# Side-chain swaps in a minibinder against the hydroxylase HNE_1625

The target was the Fe2OG dioxygenase domain of the PKHD-type hydroxylase HNE_1625 from Hyphomonas neptunium.

Target sequence: KFAPPLISCSGEGDAYGLHIDNPVMGKGDARLRTDLSFTLFLSPPESYDGGELEIETVFKTESVKLPAGSMVIYPSTELHRVTPVTSGERFVFVGWIQS

Starting binder sequence: GYLRVIVEVRSLNDVEELVNKLRRVIRFAGSDSQRVKRLFRRLLKAKSMSEVIRIAHQLLLAIVQQLAKHGVHHFFILVWPKGGRIYVYIEAMN

Computed backbone of the complex, before any changes:
């Protein structure tokens, strides 16, 4: 199952600080501990500066800035941030999967 | 356990390799689902790379749901197109 997704547009000066996604989307029972996050990249990476998605995975810290049509999937409980966009526009499609 | 899968699908000729490698991920998860089975069948019947790419996105999301549902909570998955091709990276640990 998927939570309602959103299209995010980040322009010059926008950023997201280090965080985890909310493990409770809607009022639920104990199953809320298993949420998944994905990002589908919509902007070509050369069309904006900055805007790297940095994810602290159990394997290593990943820095992800990928071609339009690319997708990354990671646990919602992992710390992540988006570095400042310093020019251009970063469009992404962000979604959450209930497992 | 630990699993890492890397595959580049350059054309329809690589679809069987993709399917085989993704079946390894399902075996690592310990279970399958009707949705995953249906998506594998669709992938094997795909007639274009754009169809392969679209189905692969759906299939990887379904596989991750199986991983998470069955206790595999540490994973990282990348899917990215490369000039009409697709690169897939999967890392998982339980």
């Amino acid at each position: 199952k998927f939570a309602p997704p959103l299209i995010s547009c980040s322009g010059e000066g926008d950023a997201y600080g280090l965080h985890i996604d909310n493990p409770v989307m809607g009022k639920g029972d104990a199953r809320l501990r298993t949420d998944l996050s994905f990002t589908l990249f919509l902007s070509p990476p050369e069309s904006y500066d900055g805007g790297e998605l940095e994810i602290e995975t159990v394997f290593k810290t990943e820095s992800v800035k990928l071609p339009a049509g690319s997708m990354v999937i990671y646990p919602s409980t992992e710390l992540h941030r988006v570095t400042p966009v310093t020019s251009g526009e970063r469009f992404v499609f962000v979604g959450w999967i209930q497992s | 356990g630990y699993l890492r899968v890397i595959v580049e699908v350059r054309s329809l000729n690589d679809v069987e390799e993709l399917v085989n490698k993704l079946r390894r991920v399902i075996r690592f998860a310990g279970s399958d689902s009707q949705r995953v089975k249906r998506l594998f069948r669709r992938l094997l019947k795909a007639k274009s790379m754009s169809e392969v790419i679209r189905i692969a996105h759906q299939l990887l999301l379904a596989i991750v749901q199986q991983l998470a549902k069955h206790g595999v909570h540490h994973f990282f998955i990348l899917v990215w197109p490369k000039g009409g091709r697709i690169y897939v990276y999967i890392e998982a640990m339980n």

None of these binders was made or assayed, and all structures and binding effects are predictions.

## The binder's second and third strands

F76->R, in the binder's second strand, was predicted to be strongly deleterious relative to the starting design. F76 had rested against target T57, F59, E62, V64 and V72, whereas the arginine variant could not be placed reliably on the target. Despite the nearby glutamate, this largely nonpolar patch probably could not accommodate a buried charge.

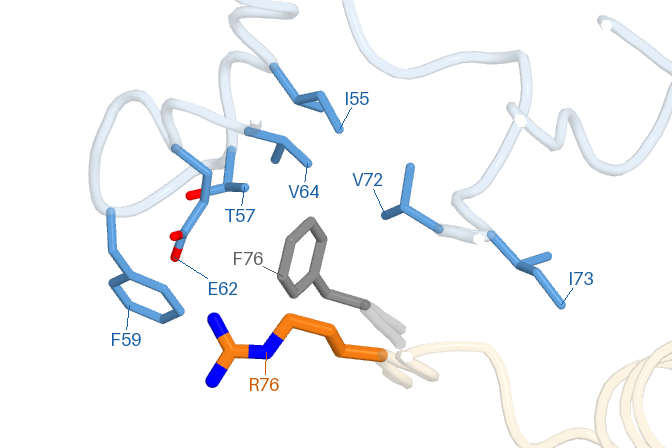
F76->R, with the old side chain in gray, the new one in orange and target residues, including T57, F59, E62 and V72, in blue. Each close-up shows one of several predicted models, with close polar atoms joined by dashes; a bond that most other predictions lack is treated as absent in the text.

With M93->F in the third strand, predicted affinity was far lower than that of the starting design. The methionine had touched target V58 and F59, and no dependable binding pose emerged after the swap. A rigid ring may have fitted this loop poorly in the starting background.

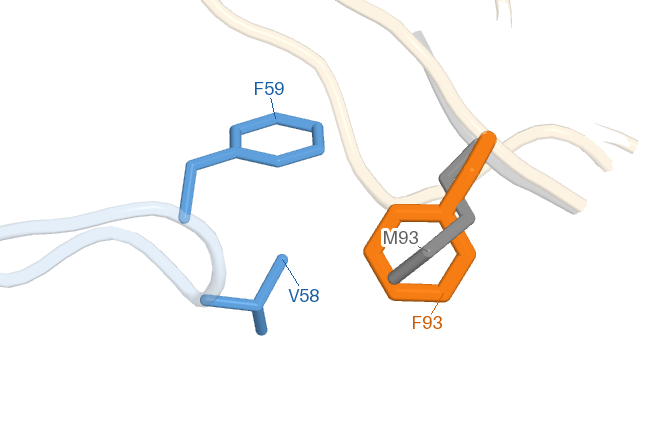
M93->F beside target V58 and F59.

The second-strand pair F75->V + L78->N was also predicted to be highly deleterious. Binder F75 had contacted target L36, I73, Y74 and P75, and binder L78 had met target V72. The variant's placement was uncertain. Shrinking one hydrophobic side chain and making the other polar could each have contributed.

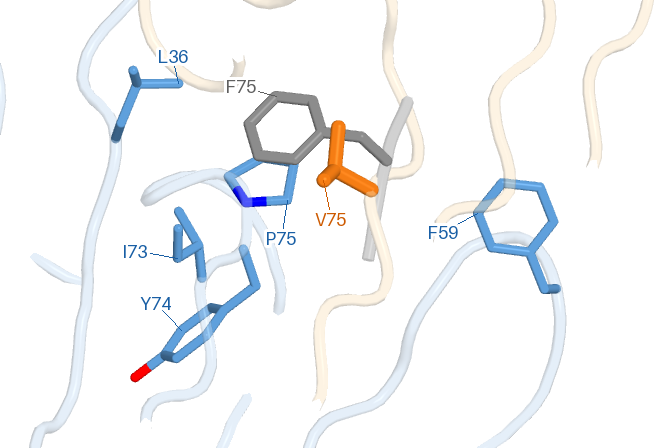
F75->V, overlaid on the earlier pose, with target L36, I73, Y74 and P75.

Y89->R, in the third strand, was predicted to be beneficial and gave the best design so far. The tyrosine had made no consistent target contact, while the arginine formed a salt bridge with target E62. Binder L78 also gained contact with target L66. These gains apparently outweighed any repulsion from target K60 nearby.

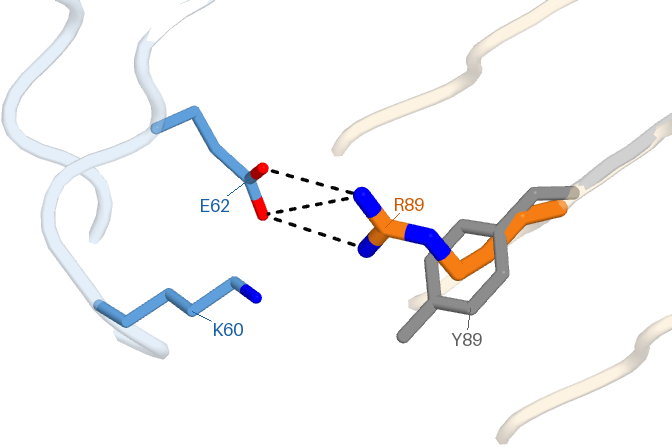
Y89->R with target K60 and E62.

Adding F75->L + I77->K to that design lowered predicted affinity sharply. Binder I77 had lain against target I73 and shared a backbone hydrogen bond with it, next to the patch covered by binder F75. No reliable complex was obtained. A lysine on this nonpolar face was a plausible cause, but its effect could not be separated from the loss of the aromatic ring.

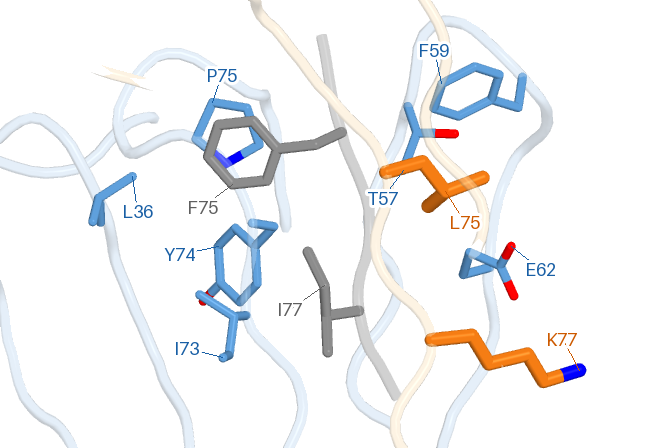
F75->L + I77->K, overlaid on the earlier pose, with target L36, I73, Y74 and P75.

Predicted affinity was higher with F76->I, which was carried forward alongside R89. Isoleucine touched the same target residues that phenylalanine had in this background: T57, F59, E62 and V72. Along the strand, binder L78 exchanged target L66 for V64, and binder W80 reached target S70. A beta-branched residue may have supported the strand while keeping the site nonpolar, as arginine had not.

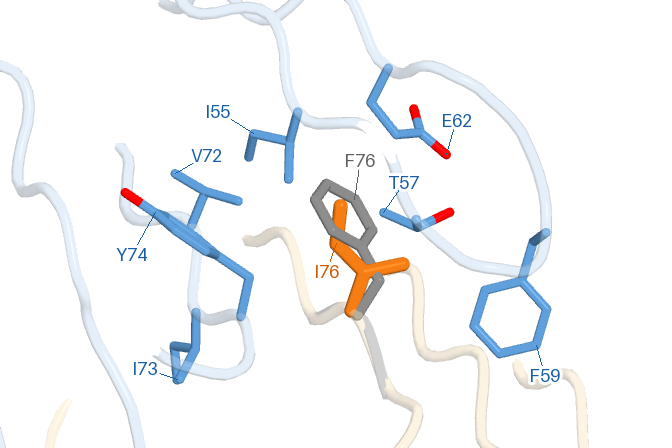
F76->I among target T57, F59, E62 and V72.

## The third helix and the adjoining sheet

I53->L + V64->G, both in the third helix, was predicted to be beneficial, and both swaps joined the best design so far. Binder position 53 only grazed target G69 before and after. The binder's V64 had contacted target L36 and I73, whereas glycine scarcely reached L36, and binder I76 lost contact with target F59. The contacts did not explain the gain, and neither swap was examined alone.

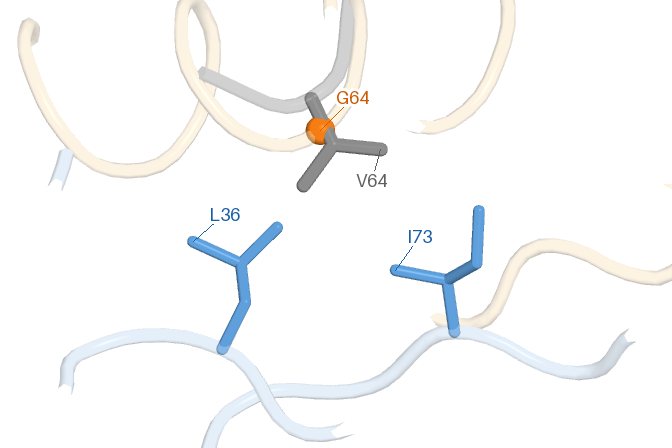
V64->G in the binder, beside target L36 and I73.

When M93->F was repeated on this design, it was predicted to be neutral. Both side chains rested on target F59, and the methionine's earlier contact with target V58 was already absent. The contrast with the first attempt suggested that tolerance here depended on the rest of the binder.

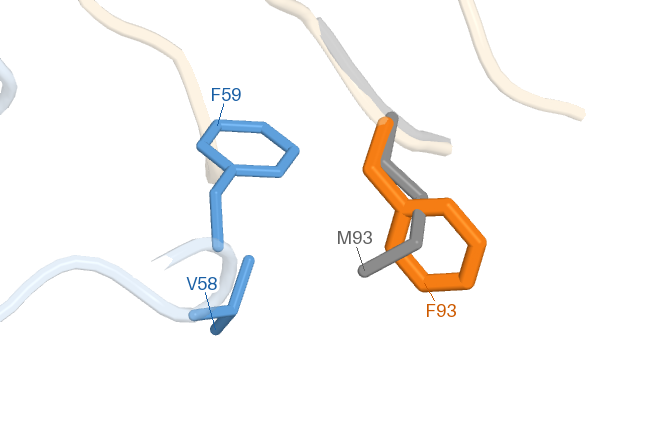
M93->F next to target V58 and F59.

The helix variant L60->P + L61->G had lower predicted affinity and was set aside. Binder L61 had filled a hydrophobic patch of target F38, M71, I73 and I97, where glycine left only glancing contacts. The proline did meet target M71 and I73, but binder H57 lost target M71, and binder F75 lost target I73 and Y74. Both new residues tend to destabilize helices, which may have compounded the lost packing.

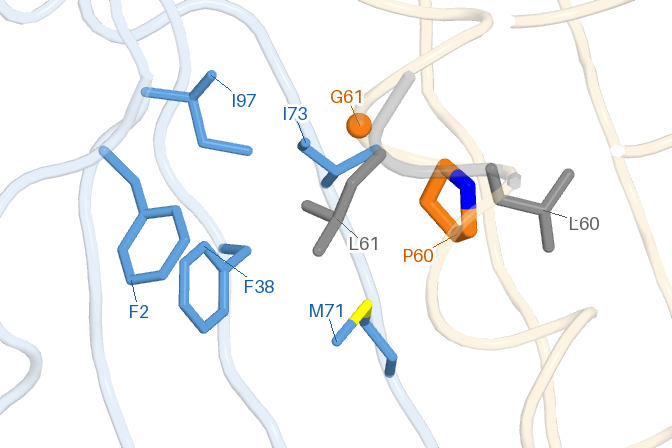
L60->P + L61->G facing target F38, M71, I73 and I97.

F75->H, in the second strand, was predicted to be severely deleterious. The histidine left the phenylalanine's site at target L36, I73, Y74 and P75 and lay against T57, F59 and E62. Binder I76 lost target T57 and E62 and formed a backbone hydrogen bond with target I73, while binder H74 moved from target V58 to P75. This suggested a slip in strand register, perhaps because the more polar ring anchored poorly in the hydrophobic site.

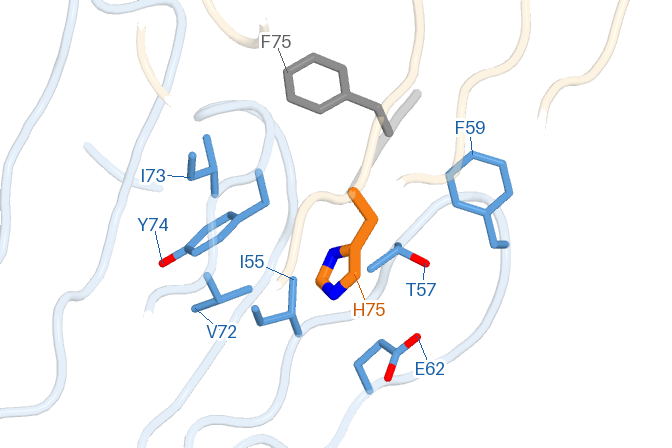
F75->H with target T57, F59, E62 and I73.

Further along that strand, V79->I left predicted affinity essentially unchanged. Either residue lay against target M71 and kept the backbone hydrogen bond to it, so the extra carbon seemed to add little. Valine was retained.

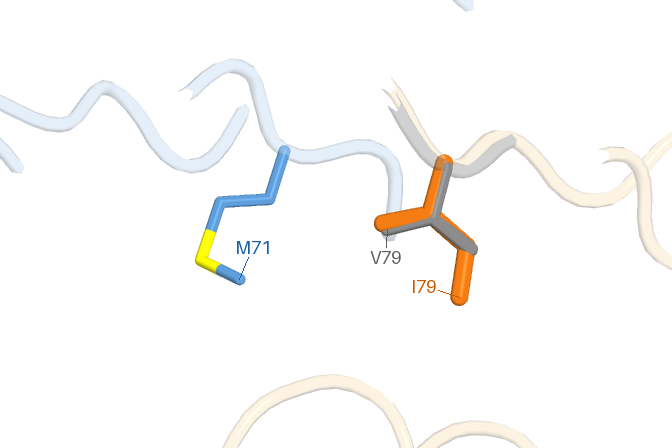
V79->I against target M71.

## The rim of the interface

A68->L, in the third helix, was neutral in the prediction and was not kept. Alanine had only brushed target D35, L36 and S99, while leucine made fuller contact with these and with P75. Binder F75, however, lost target I73, so the added packing may have been offset.

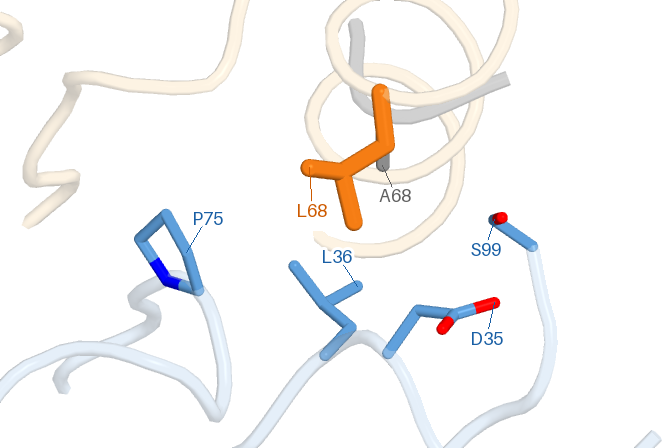
A68->L with target D35, L36, P75 and S99.

Predicted affinity stayed about the same with M93->V, and methionine remained. Valine preserved the contact with target F59. In this background, the third-strand position appeared to accept nonpolar side chains of quite different sizes.

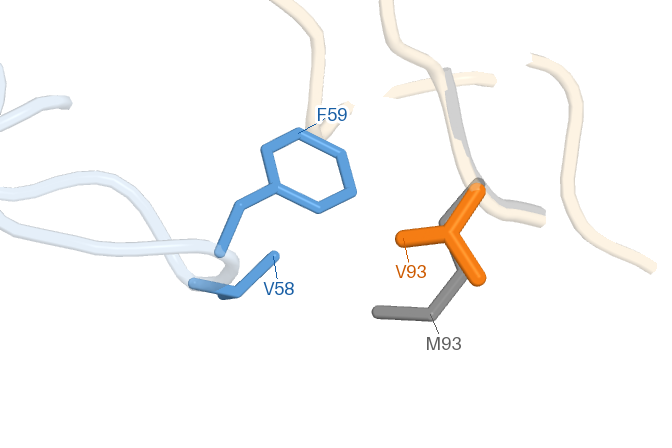
M93->V near target V58 and F59.

K69->Y, near the end of the third helix, was likewise predicted to be neutral and was left out. Lysine and tyrosine each made only marginal contact with target S99, probably too little for their chemistry to matter.

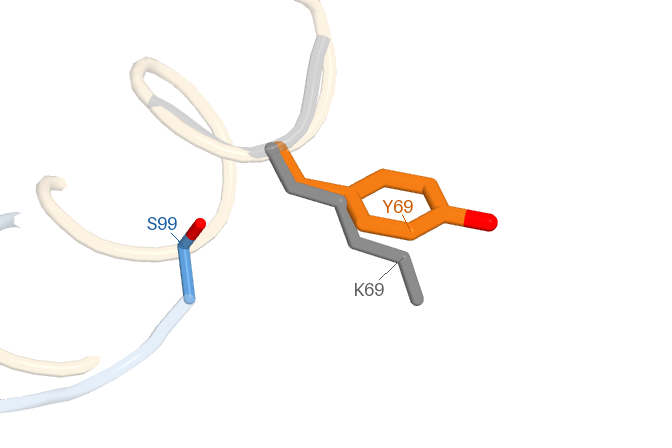
K69->Y near target S99.

## Around the two ends of the second strand

H57->L + V79->W was predicted to be deleterious relative to the best design so far. In the helix, leucine kept the histidine's contact with target M71 but could not replace its hydrogen bond to the backbone of target G69. On the strand, tryptophan preserved the contacts with target M71 and added S70, yet binder F75 lost target I73 and binder I76 lost target T57. The missing hydrogen bond, crowding by the large ring, or both could have been responsible.

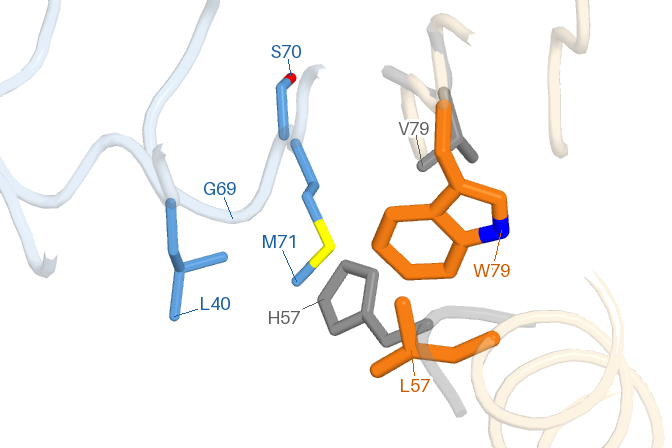
H57->L + V79->W with target L40, G69, S70 and M71.

W80->Y made no appreciable difference to predicted affinity, and tryptophan stayed. Tyrosine still covered target L66 and S70, though no longer P67. A smaller aromatic ring seemed sufficient at this end of the strand.

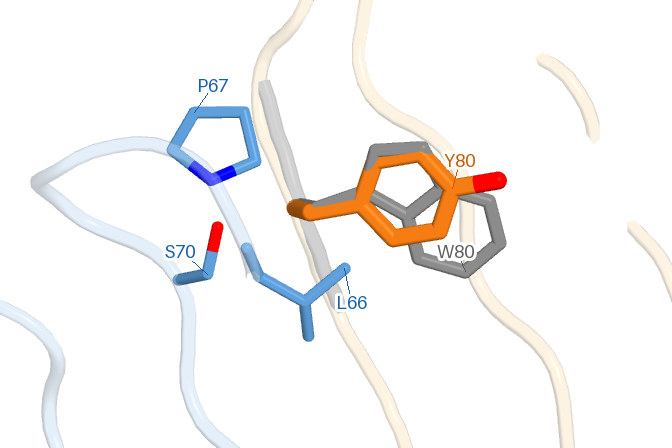
W80->Y beside target L66, P67 and S70.

H73->Q + F75->W was predicted to be neutral and was not adopted. Binder position 73, in a loop, skimmed target P75 and E78 with either residue. Tryptophan occupied the phenylalanine's site on target L36, I73, Y74 and P75, although binder I76 lost target T57. At least in this pairing, a large hydrophobic ring appeared to hold the site as histidine had not.

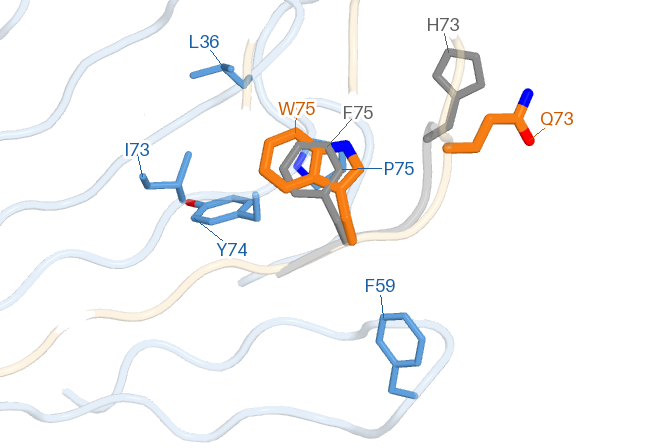
H73->Q + F75->W with target L36, I73, Y74 and P75.

## The interface as a whole

The best design overall carried I53->L + V64->G + F76->I + Y89->R. Its predicted affinity was far higher than that of the starting design, and its interface was modelled with confidence.

Final binder sequence: GYLRVIVEVRSLNDVEELVNKLRRVIRFAGSDSQRVKRLFRRLLKAKSMSEVLRIAHQLLLAIGQQLAKHGVHHFIILVWPKGGRIYVRIEAMN

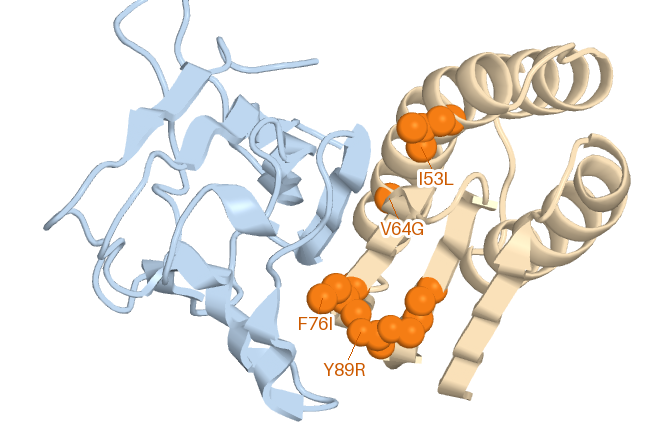
The final complex, with the target in pale blue, the binder in pale orange and side chains that differ from the start as orange spheres.

The predictions favored a binder strand paired with the target through backbone hydrogen bonds, from binder I77 to target I73 and from binder V79 to target M71. Along that strand they favored a large hydrophobic aromatic at 75, isoleucine over phenylalanine at 76, valine or isoleucine at 79, and tryptophan or tyrosine at 80. Nonpolar residues at 77 and 78 appeared important, although each was changed only in a pair.

The same caveat applied to the helix, where the favored designs kept binder L61 on target F38, M71, I73 and I97, and binder H57 hydrogen-bonded to target G69. On the third strand, the predictions favored arginine at 89, opposite target E62. Binder positions 68 and 69 accepted the swaps tried without predicted gain, as did 93 in the later background.

The predictions argued against a positive charge at binder position 76 and histidine at 75. They also disfavored combinations that shrank 75 while making 77 or 78 polar, put proline and glycine at 60 and 61, or removed the hydrogen bond at 57 while adding bulk at 79.